The target is peptide deformylase from Planctomycetota.

Target sequence: MIDLDKCRLTFWPEPVLLEKAQEVEKIDDNIRAFVDKMLDIMVESNGIGLAAPQANAGLRIFVVSLNADKEHARVFINPELKLSGEVTGMQEGCLSVPDINTKIERPSKAVISAANLEGERFTLDAEGLLAKCLQHENDHLNGKTIVERMSRMSKLRHKSQIDKLKADLISGQGSNG

Starting minibinder sequence: QQPPPDFVANRRALLTARGQIDEMARRGEDTTELRREFKESLDDDRRAAIEAGSHGEEFEEFMRFLDELDAQ

Structure prediction before any mutation:
Amino acid sequence: MIDLDKCRLTFWPEPVLLEKAQEVEKIDDNIRAFVDKMLDIMVESNGIGLAAPQANAGLRIFVVSLNADKEHARVFINPELKLSGEVTGMQEGCLSVPDINTKIERPSKAVISAANLEGERFTLDAEGLLAKCLQHENDHLNGKTIVERMSRMSKLRHKSQIDKLKADLISGQGSNG
Amino acid sequence: QQPPPDFVANRRALLTARGQIDEMARRGEDTTELRREFKESLDDDRRAAIEAGSHGEEFEEFMRFLDELDAQ
């Protein structure tokens, strides 16, 4: 049972973002209400994707909406991702890693299988921005953010901002406080 | 009309990275591979500025700045 009152945007390096998320065993009304909260957080922050750890729950759920709206959002529960194609770079930002935008190299194609909110499994072939977004969100389920994925040169370039995020966790304050 | 690339922020990030590499070297760390990676990353900055359709004085100053870093 997810405590919906504890749902909030989380910020790297909070532990929930760095741990492997657990599978959803039963898709019930509590899960549906939680996904609705995830979509609210995503839309409020102008994001095109959000994973459950970013909403303070260590569950294998993420949502994607390339239009950044709830109407076109797709829900992925217990996803399984297979990657292929050329490795290409794309600039990525993350709602849980504010003020960092950096090039991340990822395979260009993905095939994902997942359950929807009805518990029905589906398969989706993805390329381009969608393929990159699916990999980004799936990383969160495995305790990885763009901080873990960026090159060590990118880490050097963003050292001040990375240090600020670590300090913000210690003070118990995130962005805007 | 699209906003220009943020060359100021990019210059700061590049100087931060070089400063970190220099500090590592002062502590006695081997920075040979990191300096090679730093120089290779400048090609990414050149491509990004060109692909954005950048031009004019700010673009030319940024390209010269990259060349100066590459020469060091």
């Amino acid at each position: 049972m997810i405590d919906l009152d504890k749902c909030r945007l989380t910020f790297w390096p909070e532990p929930v973002l760095l741990e492997k998320a657990q599978e959803v065993e039963k898709i019930d009304d509590n899960i549906r209400a939680f996904v609705d909260k995830m979509l609210d957080i995503m839309v409020e922050s102008n994001g095109i994707g959000l994973a459950a750890p970013q909403a303070n729950a260590g569950l294998r759920i993420f949502v994607v909406s390339l239009n950044a709206d709830k109407e076109h959002a797709r829900v992925f529960i217990n996803p399984e991702l297979k990657l292929s194609g050329e490795v290409t770079g794309m600039q990525e930002g993350c709602l849980s890693v504010p003020d960092i935008n950096t090039k991340i190299e990822r395979p260009s194609k993905a095939v994902i299988s997942a359950a929807n909110l009805e518990g029905e499994r589906f398969t989706l072939d993805a390329e381009g921005l969608l393929a990159k977004c699916l990999q980004h969100e799936n990383d969160h389920l495995n305790g990885k953010t763009i901080v873990e994925r960026m090159s060590r040169m990118s880490k050097l370039r963003h050292k001040s901002q990375i240090d600020k995020l670590k300090a913000d966790l210690i003070s118990g304050q995130g962005s805007n406080g | 009309q699209q906003p220009p690339p943020d060359f100021v922020a990019n210059r700061r990030a590049l100087l931060t990275a070089r400063g970190q590499i220099d500090e590592m070297a002062r502590r006695g760390e081997d920075t040979t591979e990191l300096r090679r990676e730093f120089k290779e990353s400048l090609d990414d900055d050149r491509r990004a500025a060109i692909e954005a359709g950048s031009h004019g004085e700010e673009f030319e100053e940024f390209m010269r700045f990259l060349d100066e870093l590459d020469a060091q």

All structures and binding outcomes here are computed, not measured.

## Trial 1

Q: What happens when the binder's Gln20 goes to Tyr and Ala52 to Glu?

A: Predicted affinity is about the same, so the starting design remains the incumbent, the best so far. Tyr20, on helix 1, lies against target Leu156 and Lys159 as glutamine does, adding a hydrogen bond to Ser160 without evident benefit. Position 52 makes no lasting target contact either way.

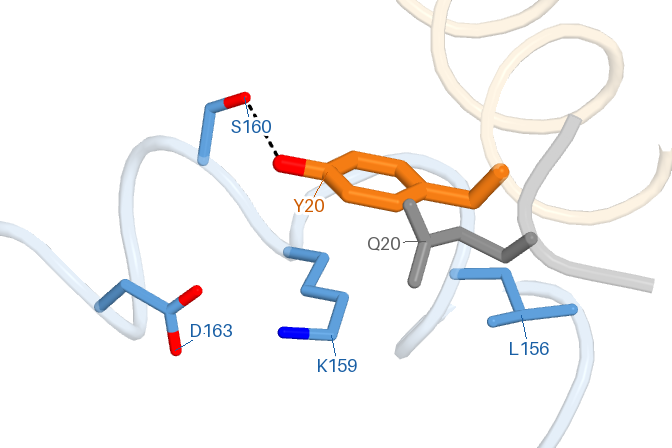
Gln20 to Tyr, with the old side chain gray, the new one orange, and target Leu156, Lys159, Ser160 and Asp163 blue. Each close-up shows one of several predicted models, with close polar atoms joined by dashes; the text goes by what most predictions agree on, which may be fewer bonds.

## Trial 2

Q: How does Leu34 to Ala, on helix 2, fare?

A: The swap is predicted to be damaging. Leu34 rests against target Arg152 and Leu156, which alanine is probably too short to reach, though the variant cannot be placed reliably on the target.

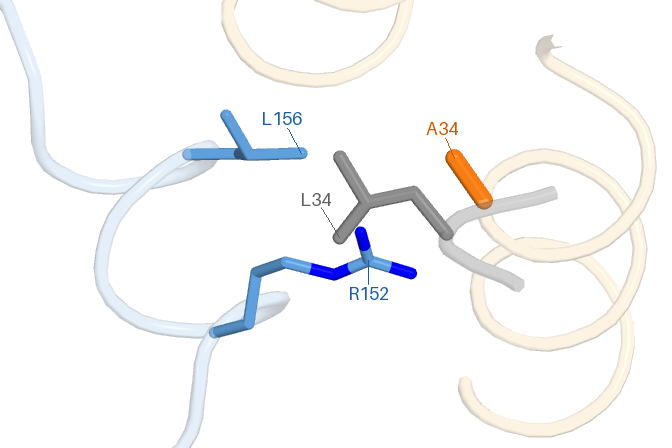
Leu34 to Ala, beside target Arg152 and Leu156.

## Trial 3

Q: What about Leu14 to Phe with Glu37 to Arg?

A: The pair underperforms in silico. In the incumbent, Leu14 touches target Arg157, and Glu37 forms a salt bridge with target Arg152. Reversing that charge plausibly brings repulsion, but the variant's pose is uncertain and the bulkier phenylalanine may also matter.

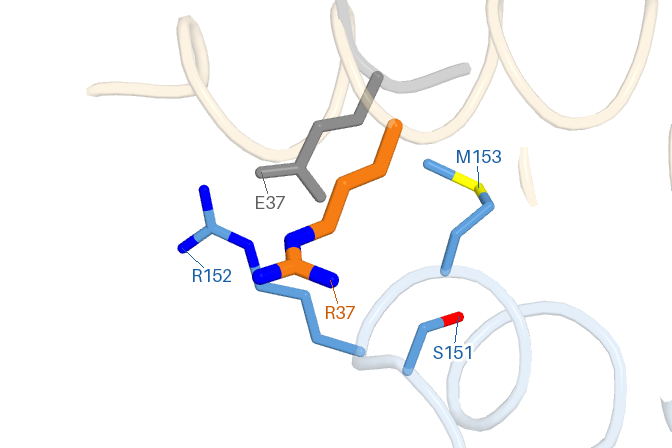
Glu37 to Arg, overlaid on the incumbent's pose near target Ser151, Arg152 and Met153.

## Trial 4

Q: What follows from Gln2 to Pro and Ala13 to Ser?

A: Predicted affinity is much higher, and this becomes the incumbent. On helix 1, Ser13 keeps alanine's contact with target Arg157 and adds a hydrogen bond to it. Position 2, in a loop, has no persistent target contact before or after, so the new hydroxyl is the likelier cause, although the swaps come together.

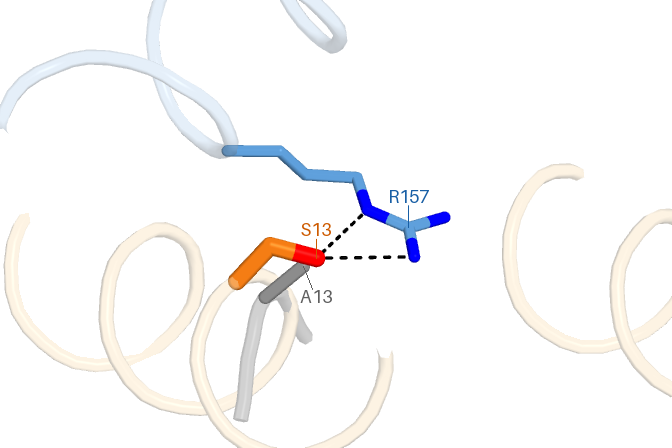
Ala13 to Ser, beside target Arg157.

## Trial 5

Q: What if Ser13 returns to Ala while Thr16 goes to Ser?

A: This is computed to be unfavorable. Ala13 loses the hydrogen bond and only grazes target Arg157, while position 16 is marginal with either residue. Binder Gln20 gains a hydrogen bond to the backbone of target Leu156, apparently too little to compensate.

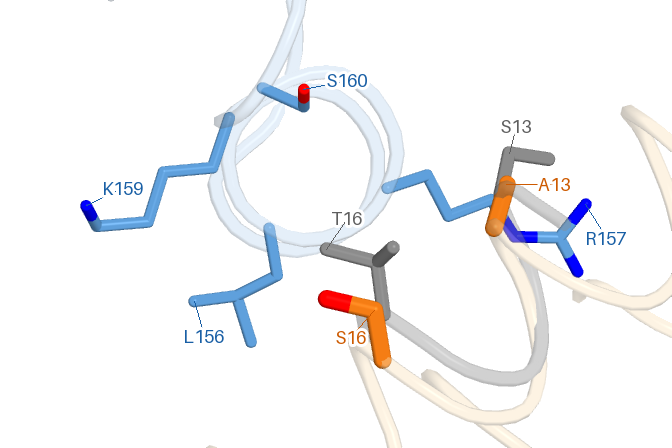
Ser13 to Ala and Thr16 to Ser, with target Leu156, Arg157, Lys159 and Ser160.

## Trial 6

Q: How do Asn10 to Ala and Gln20 to Leu compare with the incumbent?

A: They outperform it in silico and are carried forward. Position 10 still just brushes target Arg157, and position 20 still meets target Leu156 and Lys159. Leucine may better suit their hydrocarbon portions, but the unchanged contacts do not settle the cause.

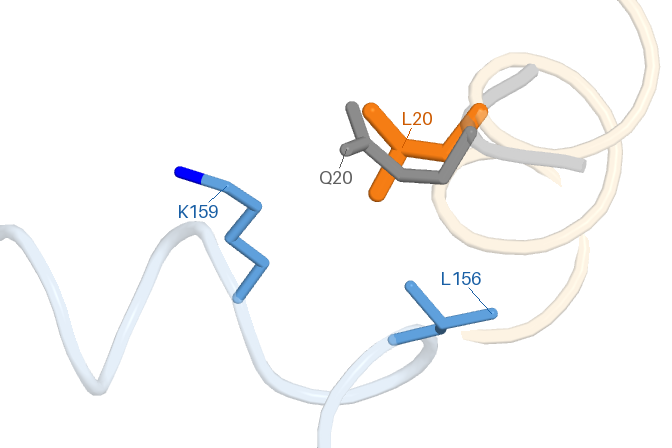
Gln20 to Leu, beside target Leu156 and Lys159.

## Trial 7

Q: What do Ser13 to Thr and Leu14 to Met do together?

A: Predicted affinity is much lower. Thr13 touches target Leu156 and Arg157 without serine's hydrogen bond, and Met14 only skims Met153 and Arg157. The binder shifts: its Ala17 leaves target Leu156 and Arg157 for Met153, and its Leu20 loses Leu156. Either swap could be responsible.

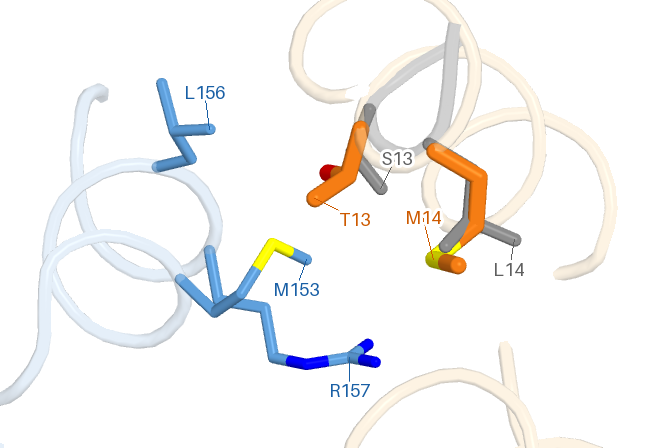
Ser13 to Thr and Leu14 to Met, with the old binder overlaid on the new pose near target Met153, Leu156 and Arg157.

## Trial 8

Q: On helix 2, what comes of Glu33 to Ile and Phe38 to Arg?

A: The combination is predicted to be damaging. Position 33 stays at the fringe of target Arg152. Arg38 still contacts target Met153, but a positive charge probably suits this nonpolar side chain, in a basic stretch, less well than an aromatic ring does.

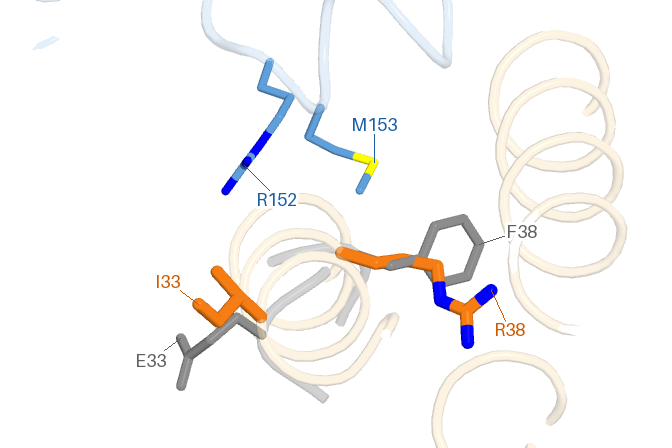
Phe38 to Arg and Glu33 to Ile, with target Arg152 and Met153.

## Trial 9

Q: And Ser13 to Gln with Leu14 to Glu?

A: The variant underperforms in silico. Gln13 keeps the hydrogen bond to target Arg157, and Glu14 adds a salt bridge to it, so the contacts do not explain the loss. Stripping water from these polar groups may cost more than their bonds repay.

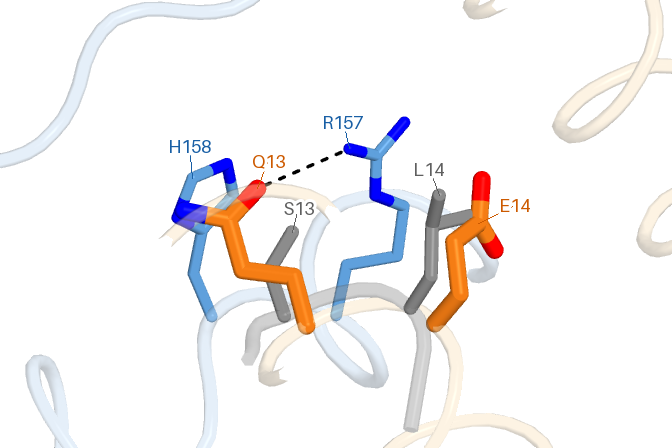
Ser13 to Gln and Leu14 to Glu, with target Arg157 and His158.

## Trial 10

Q: What does Ser13 to Thr do alone?

A: It is predicted to be advantageous and joins the incumbent. Threonine preserves both the packing and the hydrogen bond with target Arg157, and its extra methyl may help orient the hydroxyl. This suggests that the loss in trial 7 comes from Met14, alone or combined with Thr13.

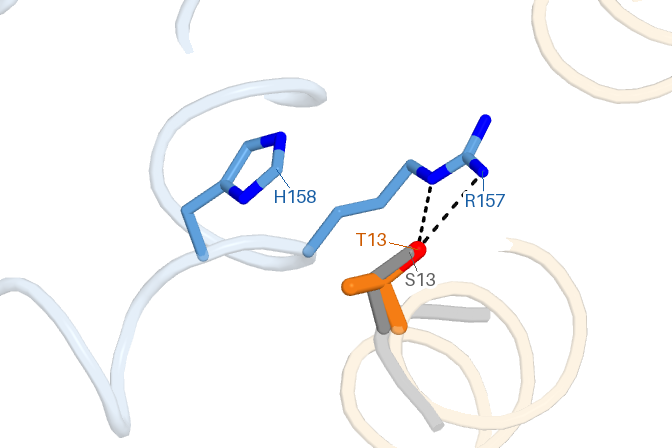
Ser13 to Thr, beside target Arg157 and His158.

## Trial 11

Q: How does the design respond to Leu34 to Ile and Glu37 to Thr?

A: The pair is computed to be strongly unfavorable. Ile34 retains target Arg152 and Leu156 and adds Met153. The short, neutral Thr37, however, loses the salt bridge to Arg152 and hardly reaches Met153, making it the more likely culprit.

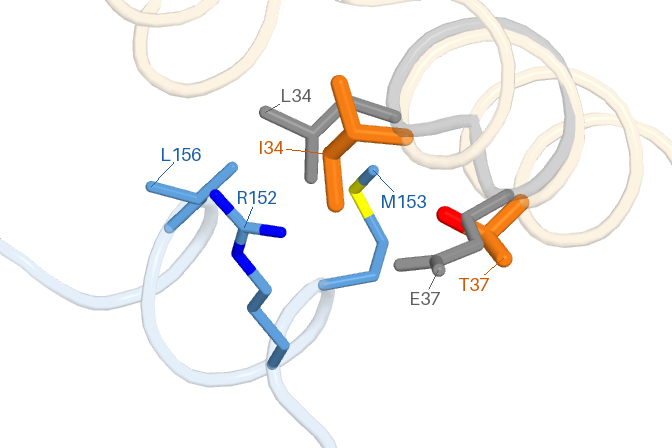
Leu34 to Ile and Glu37 to Thr, with target Arg152, Met153 and Leu156.

## Trial 12

Q: What is the effect of Phe38 to Met?

A: Predicted affinity is far lower. Met38 still meets target Met153, but the binder moves: Thr13 loses its hydrogen bond to target Arg157, Leu14 its packing there, and Ala17 its contact with target Leu156. The rigid ring may brace the interface in a way that flexible methionine cannot.

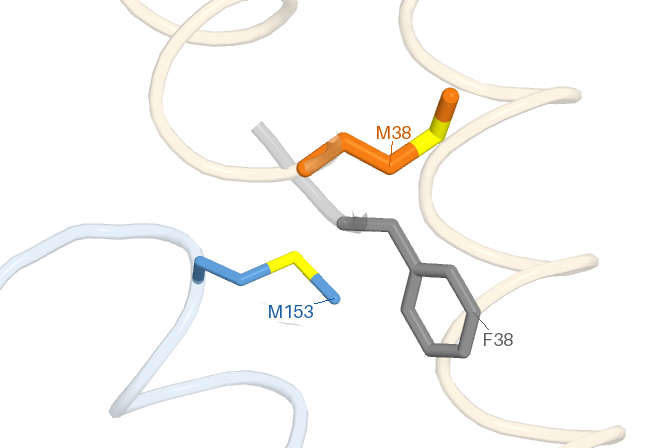
Phe38 to Met, beside target Met153.

## Trial 13

Q: What results from Ala17 to Ser and Asp45 to Tyr?

A: They are predicted to be severely damaging, and no dependable pose emerges. In the incumbent, Ala17 nestles against target Leu156 and Arg157, while Asp45 forms a salt bridge with Arg157. Tyrosine removes that charge and serine adds polarity at a packing site; either could hurt.

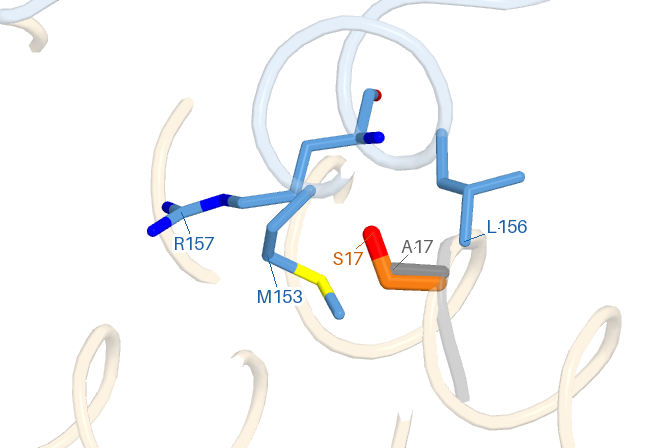
Ala17 to Ser, overlaid on the incumbent's pose near target Met153, Leu156 and Arg157.

## Trial 14

Q: What about Ala17 to Tyr with Ser41 to Trp?

A: This variant underperforms badly in silico, and its placement is uncertain. Both original residues are small and contact target Arg157, Ser41 through a hydrogen bond from helix 2. There is probably no room for two large aromatic side chains.

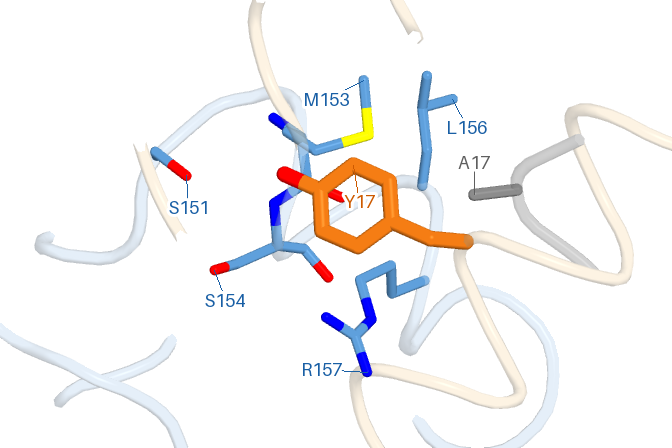
Ala17 to Tyr, overlaid on the incumbent's pose near target Met153, Leu156 and Arg157.

## Trial 15

Q: How do Thr13 to Ala and Ser41 to His fare?

A: Predicted affinity is sharply lower. His41 keeps a hydrogen bond to target Arg157 and adds contacts with Met153 and Ser154. However, Ala13 lacks threonine's hydrogen bond to Arg157, and binder Glu37 loses its salt bridge with target Arg152. These losses plausibly outweigh the gains.

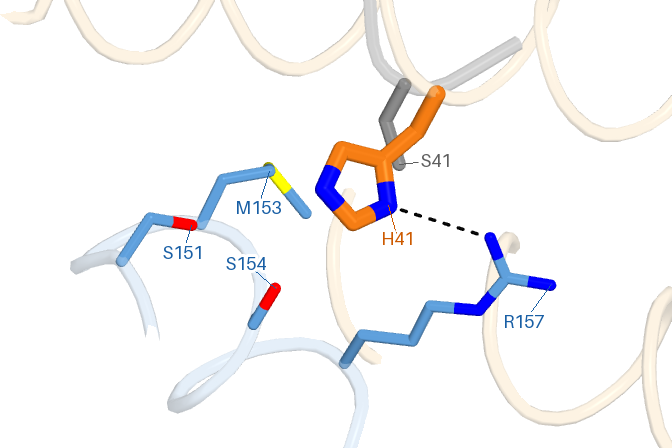
Ser41 to His, with target Ser151, Met153, Ser154 and Arg157.

## The final design

The best design overall comes from trial 10, with much higher predicted affinity than the start. It carries Gln2 to Pro, Asn10 to Ala, Ala13 to Thr (by way of Ser) and Gln20 to Leu.

Final sequence: QPPPPDFVAARRTLLTARGLIDEMARRGEDTTELRREFKESLDDDRRAAIEAGSHGEEFEEFMRFLDELDAQ

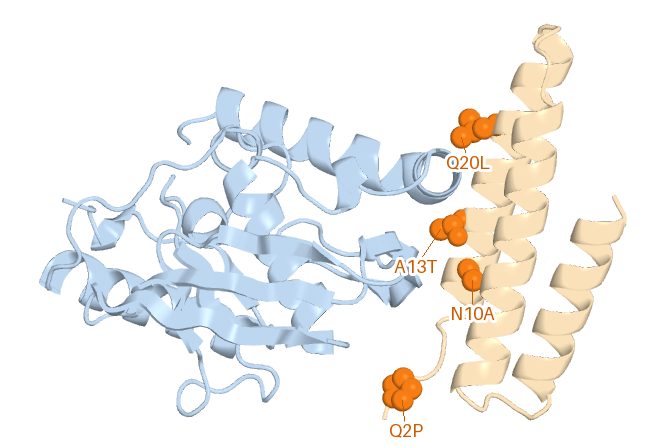
The final complex, with the target pale blue, the binder pale orange and side chains that differ from the start as orange spheres.

The predictions favor a binder that surrounds target Arg157 with small hydroxyl residues at 13 (preferably threonine) and 41, leucine at 14, alanine at 17 and aspartate at 45. Further acidic residues, Glu37 and Asp44, pair with target Arg152 and Lys103, though position 44 is never varied. Nonpolar side chains complete the modelled interface: Leu20 and Leu34 against target Leu156, and Phe38 against target Met153.

Single swaps argue against alanine at 34 and methionine at 38. Paired swaps suggest, less directly, avoiding bulk at 17 and 41, replacement of Leu14, and loss of the negative charge at 37 or 45.